Editing a nanobody against a Sulfobacillus HIT family protein

The site on this target, a HIT family protein from Sulfobacillus, posed a problem of mixed chemistry. Hydrophobic side chains from helices, strands and loops lay close to charged and polar groups, so a binder had to cover greasy surface while accommodating neighbors that prefer water or a polar partner. The binder was a nanobody of 117 residues. Nothing was measured at the bench: every structure was computed, and every effect was judged from the predicted interface.

Target sequence: MGSVFSQIVNGELPSFRIQENERFLAFLDIRPVRPGHTLIVPKEEVDHFFDLDEELLQEILIFAKPVSQALKKVTGCERVAAVVAGFDVPHAHLHLIPAFSMSDLDLRQGNSTNPDALRDMAGKIRQAL

Starting nanobody: QVQLAESGGGLVQPGGSLRLSCSASGGIDDILRVGWYRQAPGKQRELVASIGMIADASTNYADSVKGRFTISRDNVEKRVYLEMNNLKPEDTAVYYCNAIKWGGEYWGQGTQVTVSS

Residues were numbered sequentially along each chain, without an antibody numbering scheme. In the starting model, the binder's CDR1 and CDR2 loops lay against the target's Leu13, Pro14 and Phe16, with a salt bridge from CDR1 to the target's Arg31. CDR3 reached a hydrophobic patch around the target's Phe5 and Phe27. Each trial was built on the best design so far, called the baseline, and compared with it.

Trial 1 was L32P, in CDR1, where the binder's Leu32 rested on the target's Leu13 and Pro14. The variant was predicted to bind worse. It had no reliable placement on the target, so its contacts could not be read. Proline shortens the side chain and restricts the backbone, and either change may have been costly in this setting.

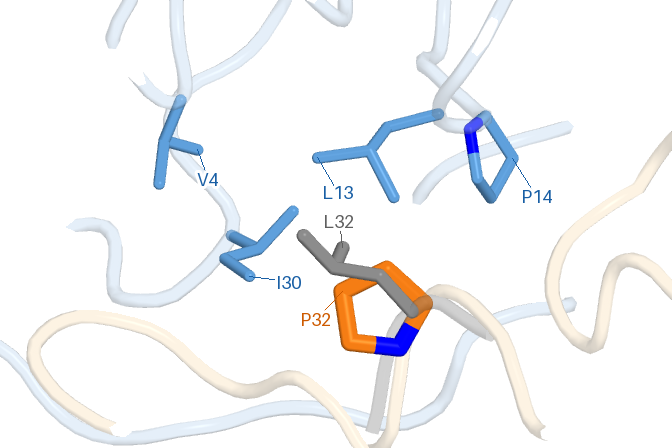
L32P laid onto the baseline pose near the target's Val4, Leu13, Pro14 and Ile30, with the old side chain gray, the new one orange and target residues blue. These views use one predicted model apiece and draw its polar contacts as dashes; the text goes by what most predictions agree on, which may be fewer bonds.

Trial 2, L32F, replaced the same leucine, and its packing against the target's Leu13 and Pro14, with an aromatic ring. The calculation disfavored it and left the pose uncertain. Phenylalanine is also hydrophobic, which suggested that shape mattered here as well as greasiness.

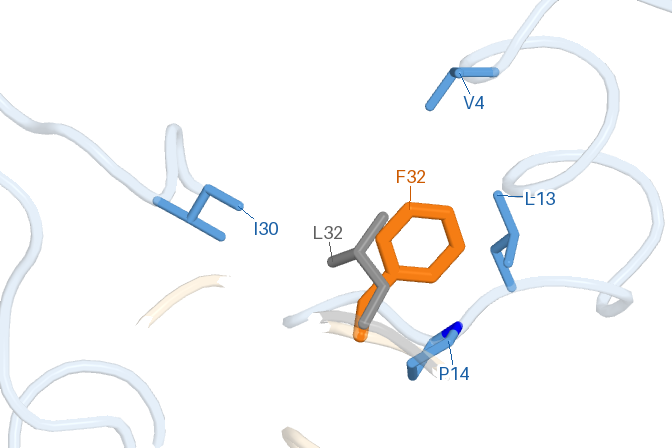
L32F superimposed on the baseline pose, with the target's Val4, Leu13, Pro14 and Ile30.

Trial 3 made A55V in CDR2, where the alanine's methyl group lay against the target's Phe16. Predicted binding was worse, and no dependable complex emerged. Valine branches right beside the backbone and may have needed more room than this spot offered.

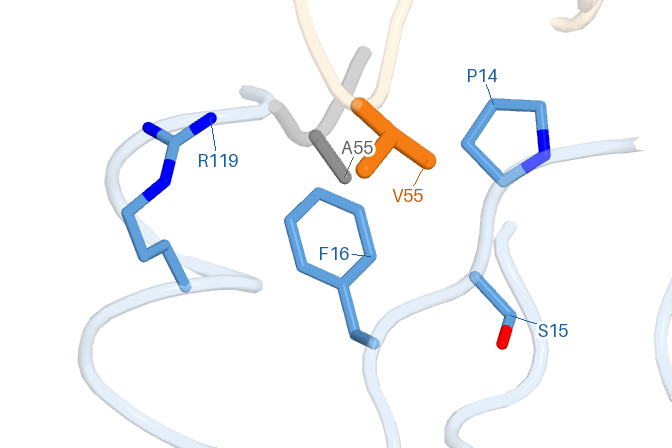
A55V beside the target's Pro14, Ser15, Phe16 and Arg119.

Trial 4 combined D29L/L32P in CDR1. The binder's Asp29 only grazed the target's Ser112 and Pro115, while Leu32 sat on the target's Leu13 and Pro14. This pair was disfavored by the calculation, with no trustworthy pose. Since L32P had already lost ground alone, the result showed only that Leu29 did not rescue it.

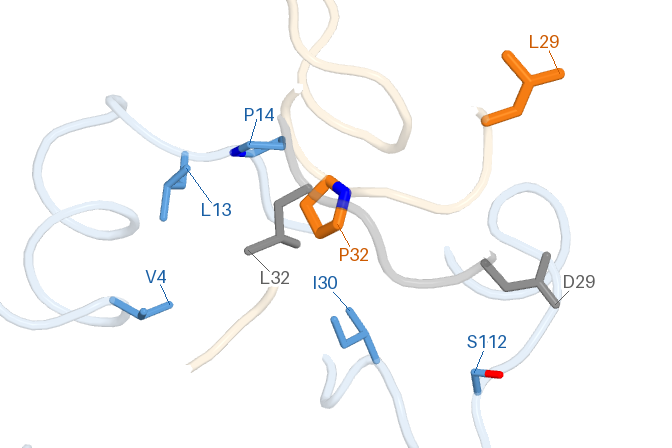
D29L/L32P overlaid on the baseline pose near the target's Leu13, Pro14, Ile30 and Ser112.

Trial 5 was D30E, at the CDR1 aspartate that formed the salt bridge with the target's Arg31. Predicted binding was about the same, and the baseline was retained. Glu30 kept the bridge, packed against the target's Arg31 and made a hydrogen bond to its Ser112. The preserved charge probably explained the tolerance, though the added contacts brought no clear gain.

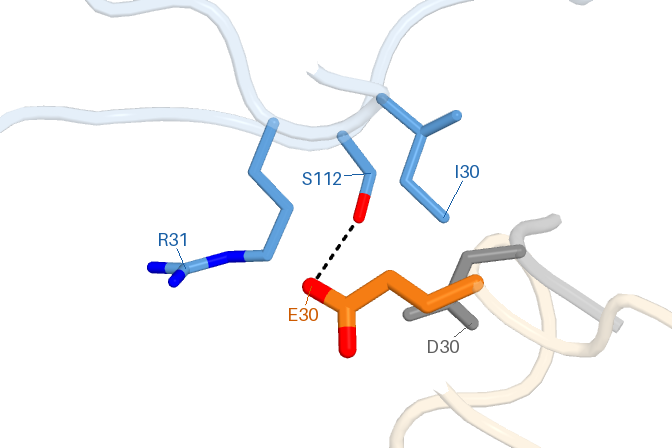
D30E with the target's Ile30, Arg31 and Ser112.

Trial 6, D30H/I100V, changed both the binder's partner for the target's Arg31 and the CDR3 isoleucine that packed on the target's Leu13. The design was predicted to bind worse and could not be positioned with confidence. Histidine lacks the negative charge and valine offers less hydrophobic surface, so either edit could have been responsible.

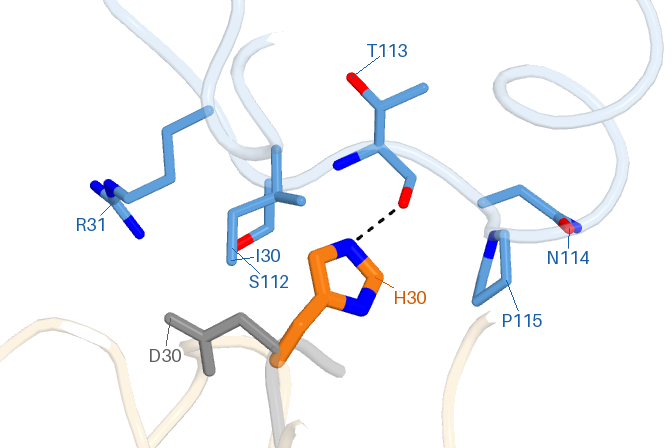
The D30H edit near the target's Ile30, Arg31, Ser112 and Pro115.

Trial 7 made I100F/E105V in CDR3. The binder's Ile100 leaned on the target's Leu13, and Glu105 just brushed the target's Met1. The calculation disfavored the pair and settled on no convincing arrangement. A rigid ring may have fitted poorly where isoleucine had been, but its effect could not be separated from the loss of the glutamate.

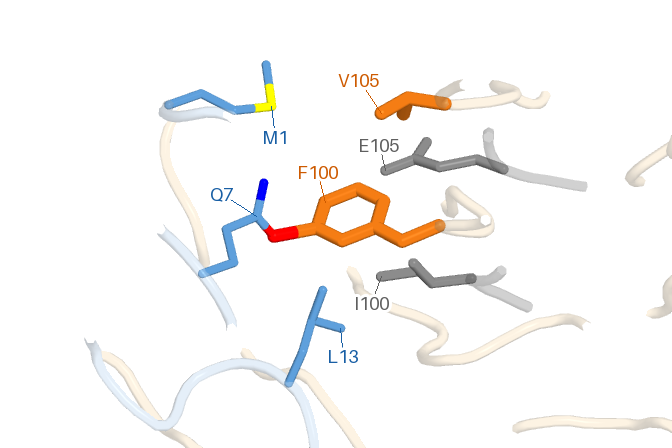
I100F/E105V with the target's Met1, Gln7 and Leu13.

Trial 8 returned to the binder's Ala55, next to the target's Phe16, with A55L. The variant was predicted to bind worse, and its placement was unreliable. Leucine branches farther from the backbone than valine, so the shared loss pointed to size as the likelier problem.

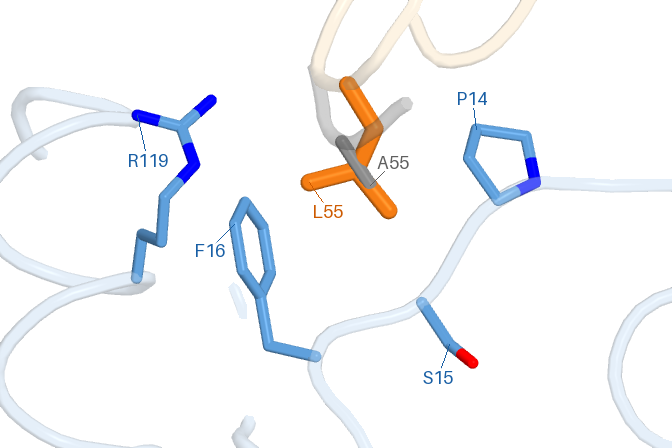
A55L beside the target's Pro14, Ser15, Phe16 and Arg119.

Trial 9 was G52L in CDR2, where glycine made only glancing contact with the target's Pro14. The calculation saw essentially no change, and the edit was not carried forward. Leu52 did pack on the target's Pro14. There was evidently room for a side chain, but adding this hydrophobic contact was not enough to help.

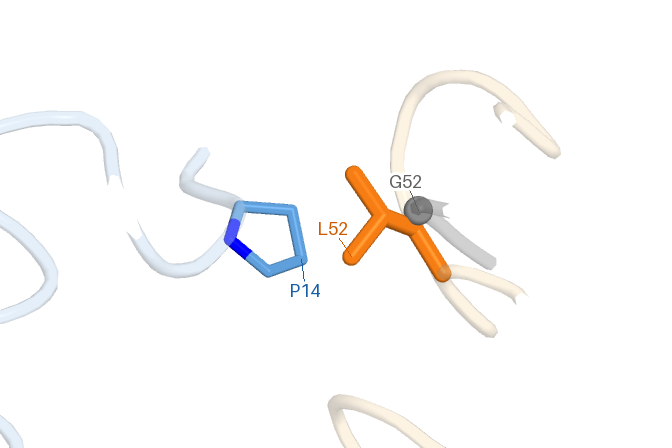
G52L next to the target's Pro14.

Trial 10, D30K, reversed the charge of the binder residue paired with the target's Arg31. It was disfavored, and no credible pose was found. Lysine would remove the salt bridge and set two positive groups near each other. Together with the tolerated glutamate, this single edit suggested that the position needed an acid.

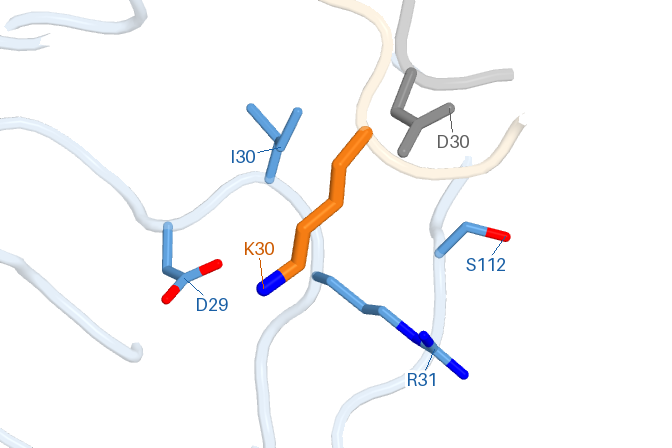
D30K with the target's Asp29, Ile30, Arg31 and Ser112.

Trial 11 was W102R in CDR3. The tryptophan nestled among the target's Val4, Phe5, Phe27, Asp29, Ile30 and Leu39. With arginine there, the design was predicted to bind worse and lacked a well-defined pose. Although the target's Asp29 offered an opposite charge, the patch was mostly hydrophobic, and a flexible, charged side chain was probably a poor substitute for the broad indole ring.

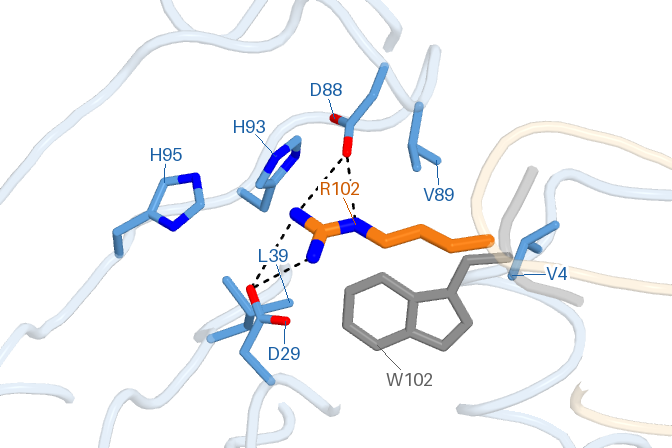
W102R near the target's Val4, Asp29, Leu39, Asp88 and Val89.

Trial 12 combined D30N/I100W, altering the binder's salt bridge to the target's Arg31 and its packing on the target's Leu13. The calculation disfavored this variant, whose contacts were too uncertain to interpret. Asparagine keeps roughly the shape of aspartate without its charge, and tryptophan is much bulkier than isoleucine. Both were plausible causes, and neither was tested alone.

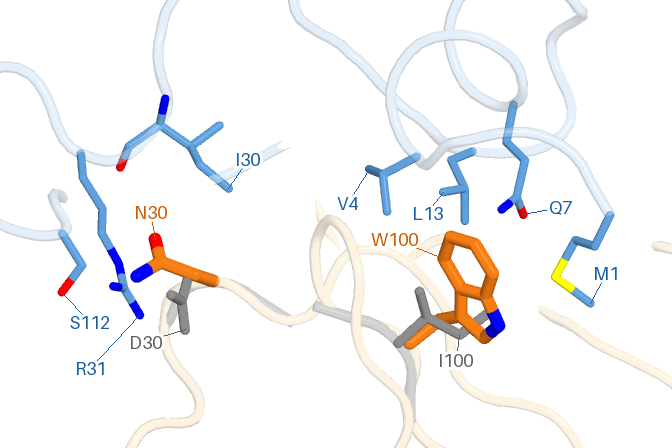
D30N/I100W placed on the baseline pose, with the target's Val4, Leu13, Arg31 and Ser112.

Trial 13 made L32P/G52N. The binder's Leu32 lay on the target's Leu13 and Pro14, and Gly52 was at the fringe of that same proline. The pair was predicted to bind better and became the baseline. Pro32 now packed on the target's Pro14 and Ile30, giving up Leu13, while Asn52 also packed on the target's Pro14.

Because L32P alone had been disfavored, Asn52 made the difference when Pro32 was present. The two may have fitted around the target's proline in a way that Pro32 could not manage alone. G52N was never tried by itself, however, so it remained unknown whether Pro32 helped or was merely tolerated.

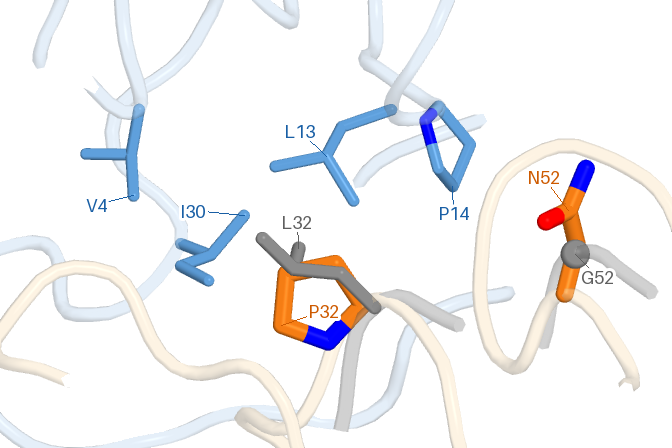
L32P/G52N with the target's Val4, Leu13, Pro14 and Ile30.

Trial 14 applied D30R/I54V to this baseline. The binder's Asp30 bridged to the target's Arg31 and packed against both it and Ser112, while Ile54 in CDR2 touched the target's Pro14, Phe16 and Pro115. The variant was predicted to bind far worse, with no secure pose. Charge repulsion would agree with the D30K result, but trimming Ile54 may also have contributed to the large drop.

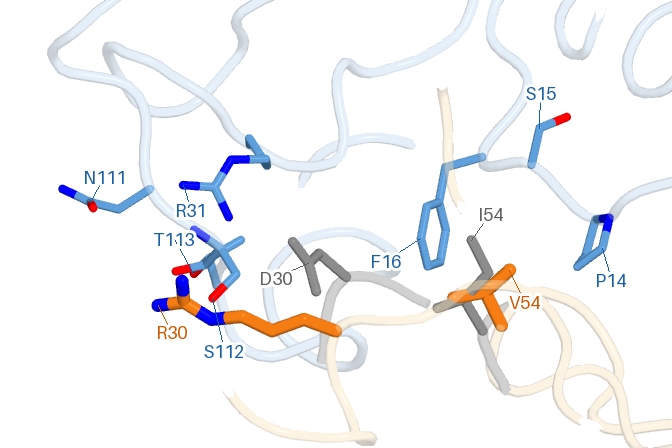
D30R/I54V laid over the baseline pose near the target's Pro14, Phe16, Arg31 and Ser112.

Trial 15 was D29Y, at the CDR1 aspartate that only skimmed the target's Ser112, Thr113 and Pro115. The calculation favored it, and it joined the baseline. Tyr29 packed along the target's Thr113, Asn114 and Pro115. A flat ring with a polar tip plausibly suited this partly polar stretch, covering surface that the short aspartate could hardly reach. Leucine had been tried here only alongside L32P, without Asn52, so it gave no fair comparison.

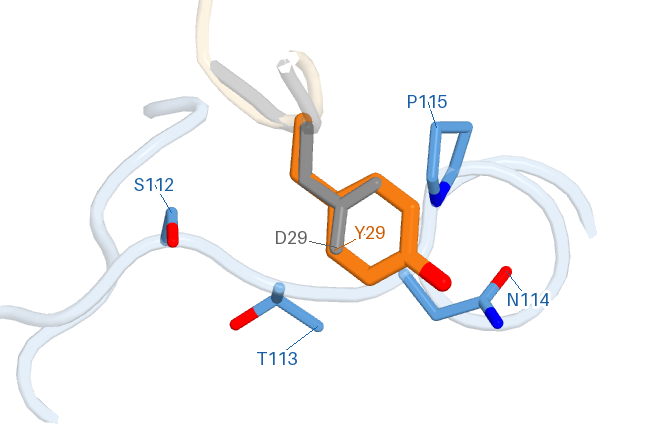
D29Y with the target's Ser112, Thr113, Asn114 and Pro115.

Trial 16 made S58K in CDR2, where the serine had no persistent contact with the target. The design was predicted to bind better, and the edit was kept. Lys58 made no lasting contact either, but the binder's Asp30 and Ile54 both gained packing on the target's Ile30. The effect may have been indirect, and the contacts did not explain how it arose.

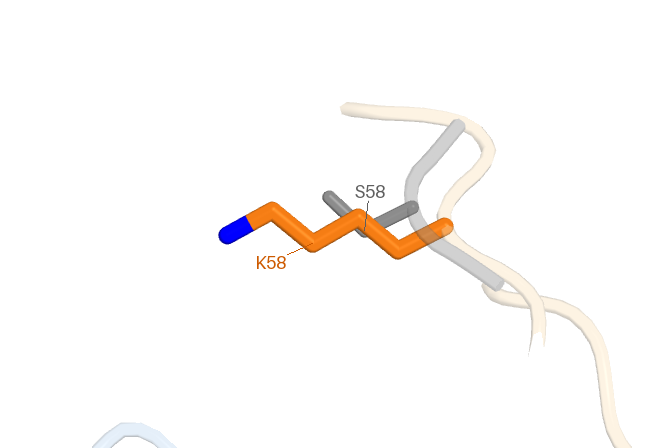
S58K, with no target residue close enough to be drawn.

The best design overall carried D29Y/L32P/G52N/S58K. It was predicted to bind far better than the starting nanobody, although its modelled interface was only moderately confident.

Final nanobody: QVQLAESGGGLVQPGGSLRLSCSASGGIYDIPRVGWYRQAPGKQRELVASINMIADAKTNYADSVKGRFTISRDNVEKRVYLEMNNLKPEDTAVYYCNAIKWGGEYWGQGTQVTVSS

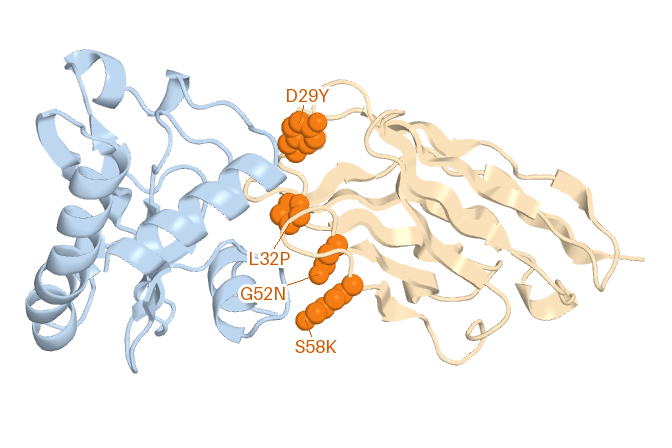
The whole final complex, with the target pale blue, the binder pale orange and the side chains that differ from the start shown as orange spheres.

Taken together, the predictions favored an acid at binder position 30, aspartate or glutamate, facing the target's Arg31, and tryptophan at 102 in the hydrophobic patch around the target's Phe5, Phe27 and Leu39. They favored a small residue at 55, where alanine packed on the target's Phe16 and, in the final model, made a backbone hydrogen bond to its Arg119. The binder's Ile54 lay on the target's Pro14, Phe16, Ile30 and Pro115, and its Ile100 and Arg33 lay on the target's Leu13, with Arg33 also hydrogen bonding to the backbone of Glu12. Keeping these was the cautious choice, since the isoleucines were changed only in pairs of edits and Arg33 never was.

The predicted gains came from tyrosine at 29 against the target's Thr113 to Pro115, from Pro32 together with Asn52 around the target's Pro14, and, for unclear reasons, from lysine at 58. The calculations argued against a positive charge at 30, arginine at 102, larger aliphatic side chains at 55, and either phenylalanine or proline as a lone change at 32.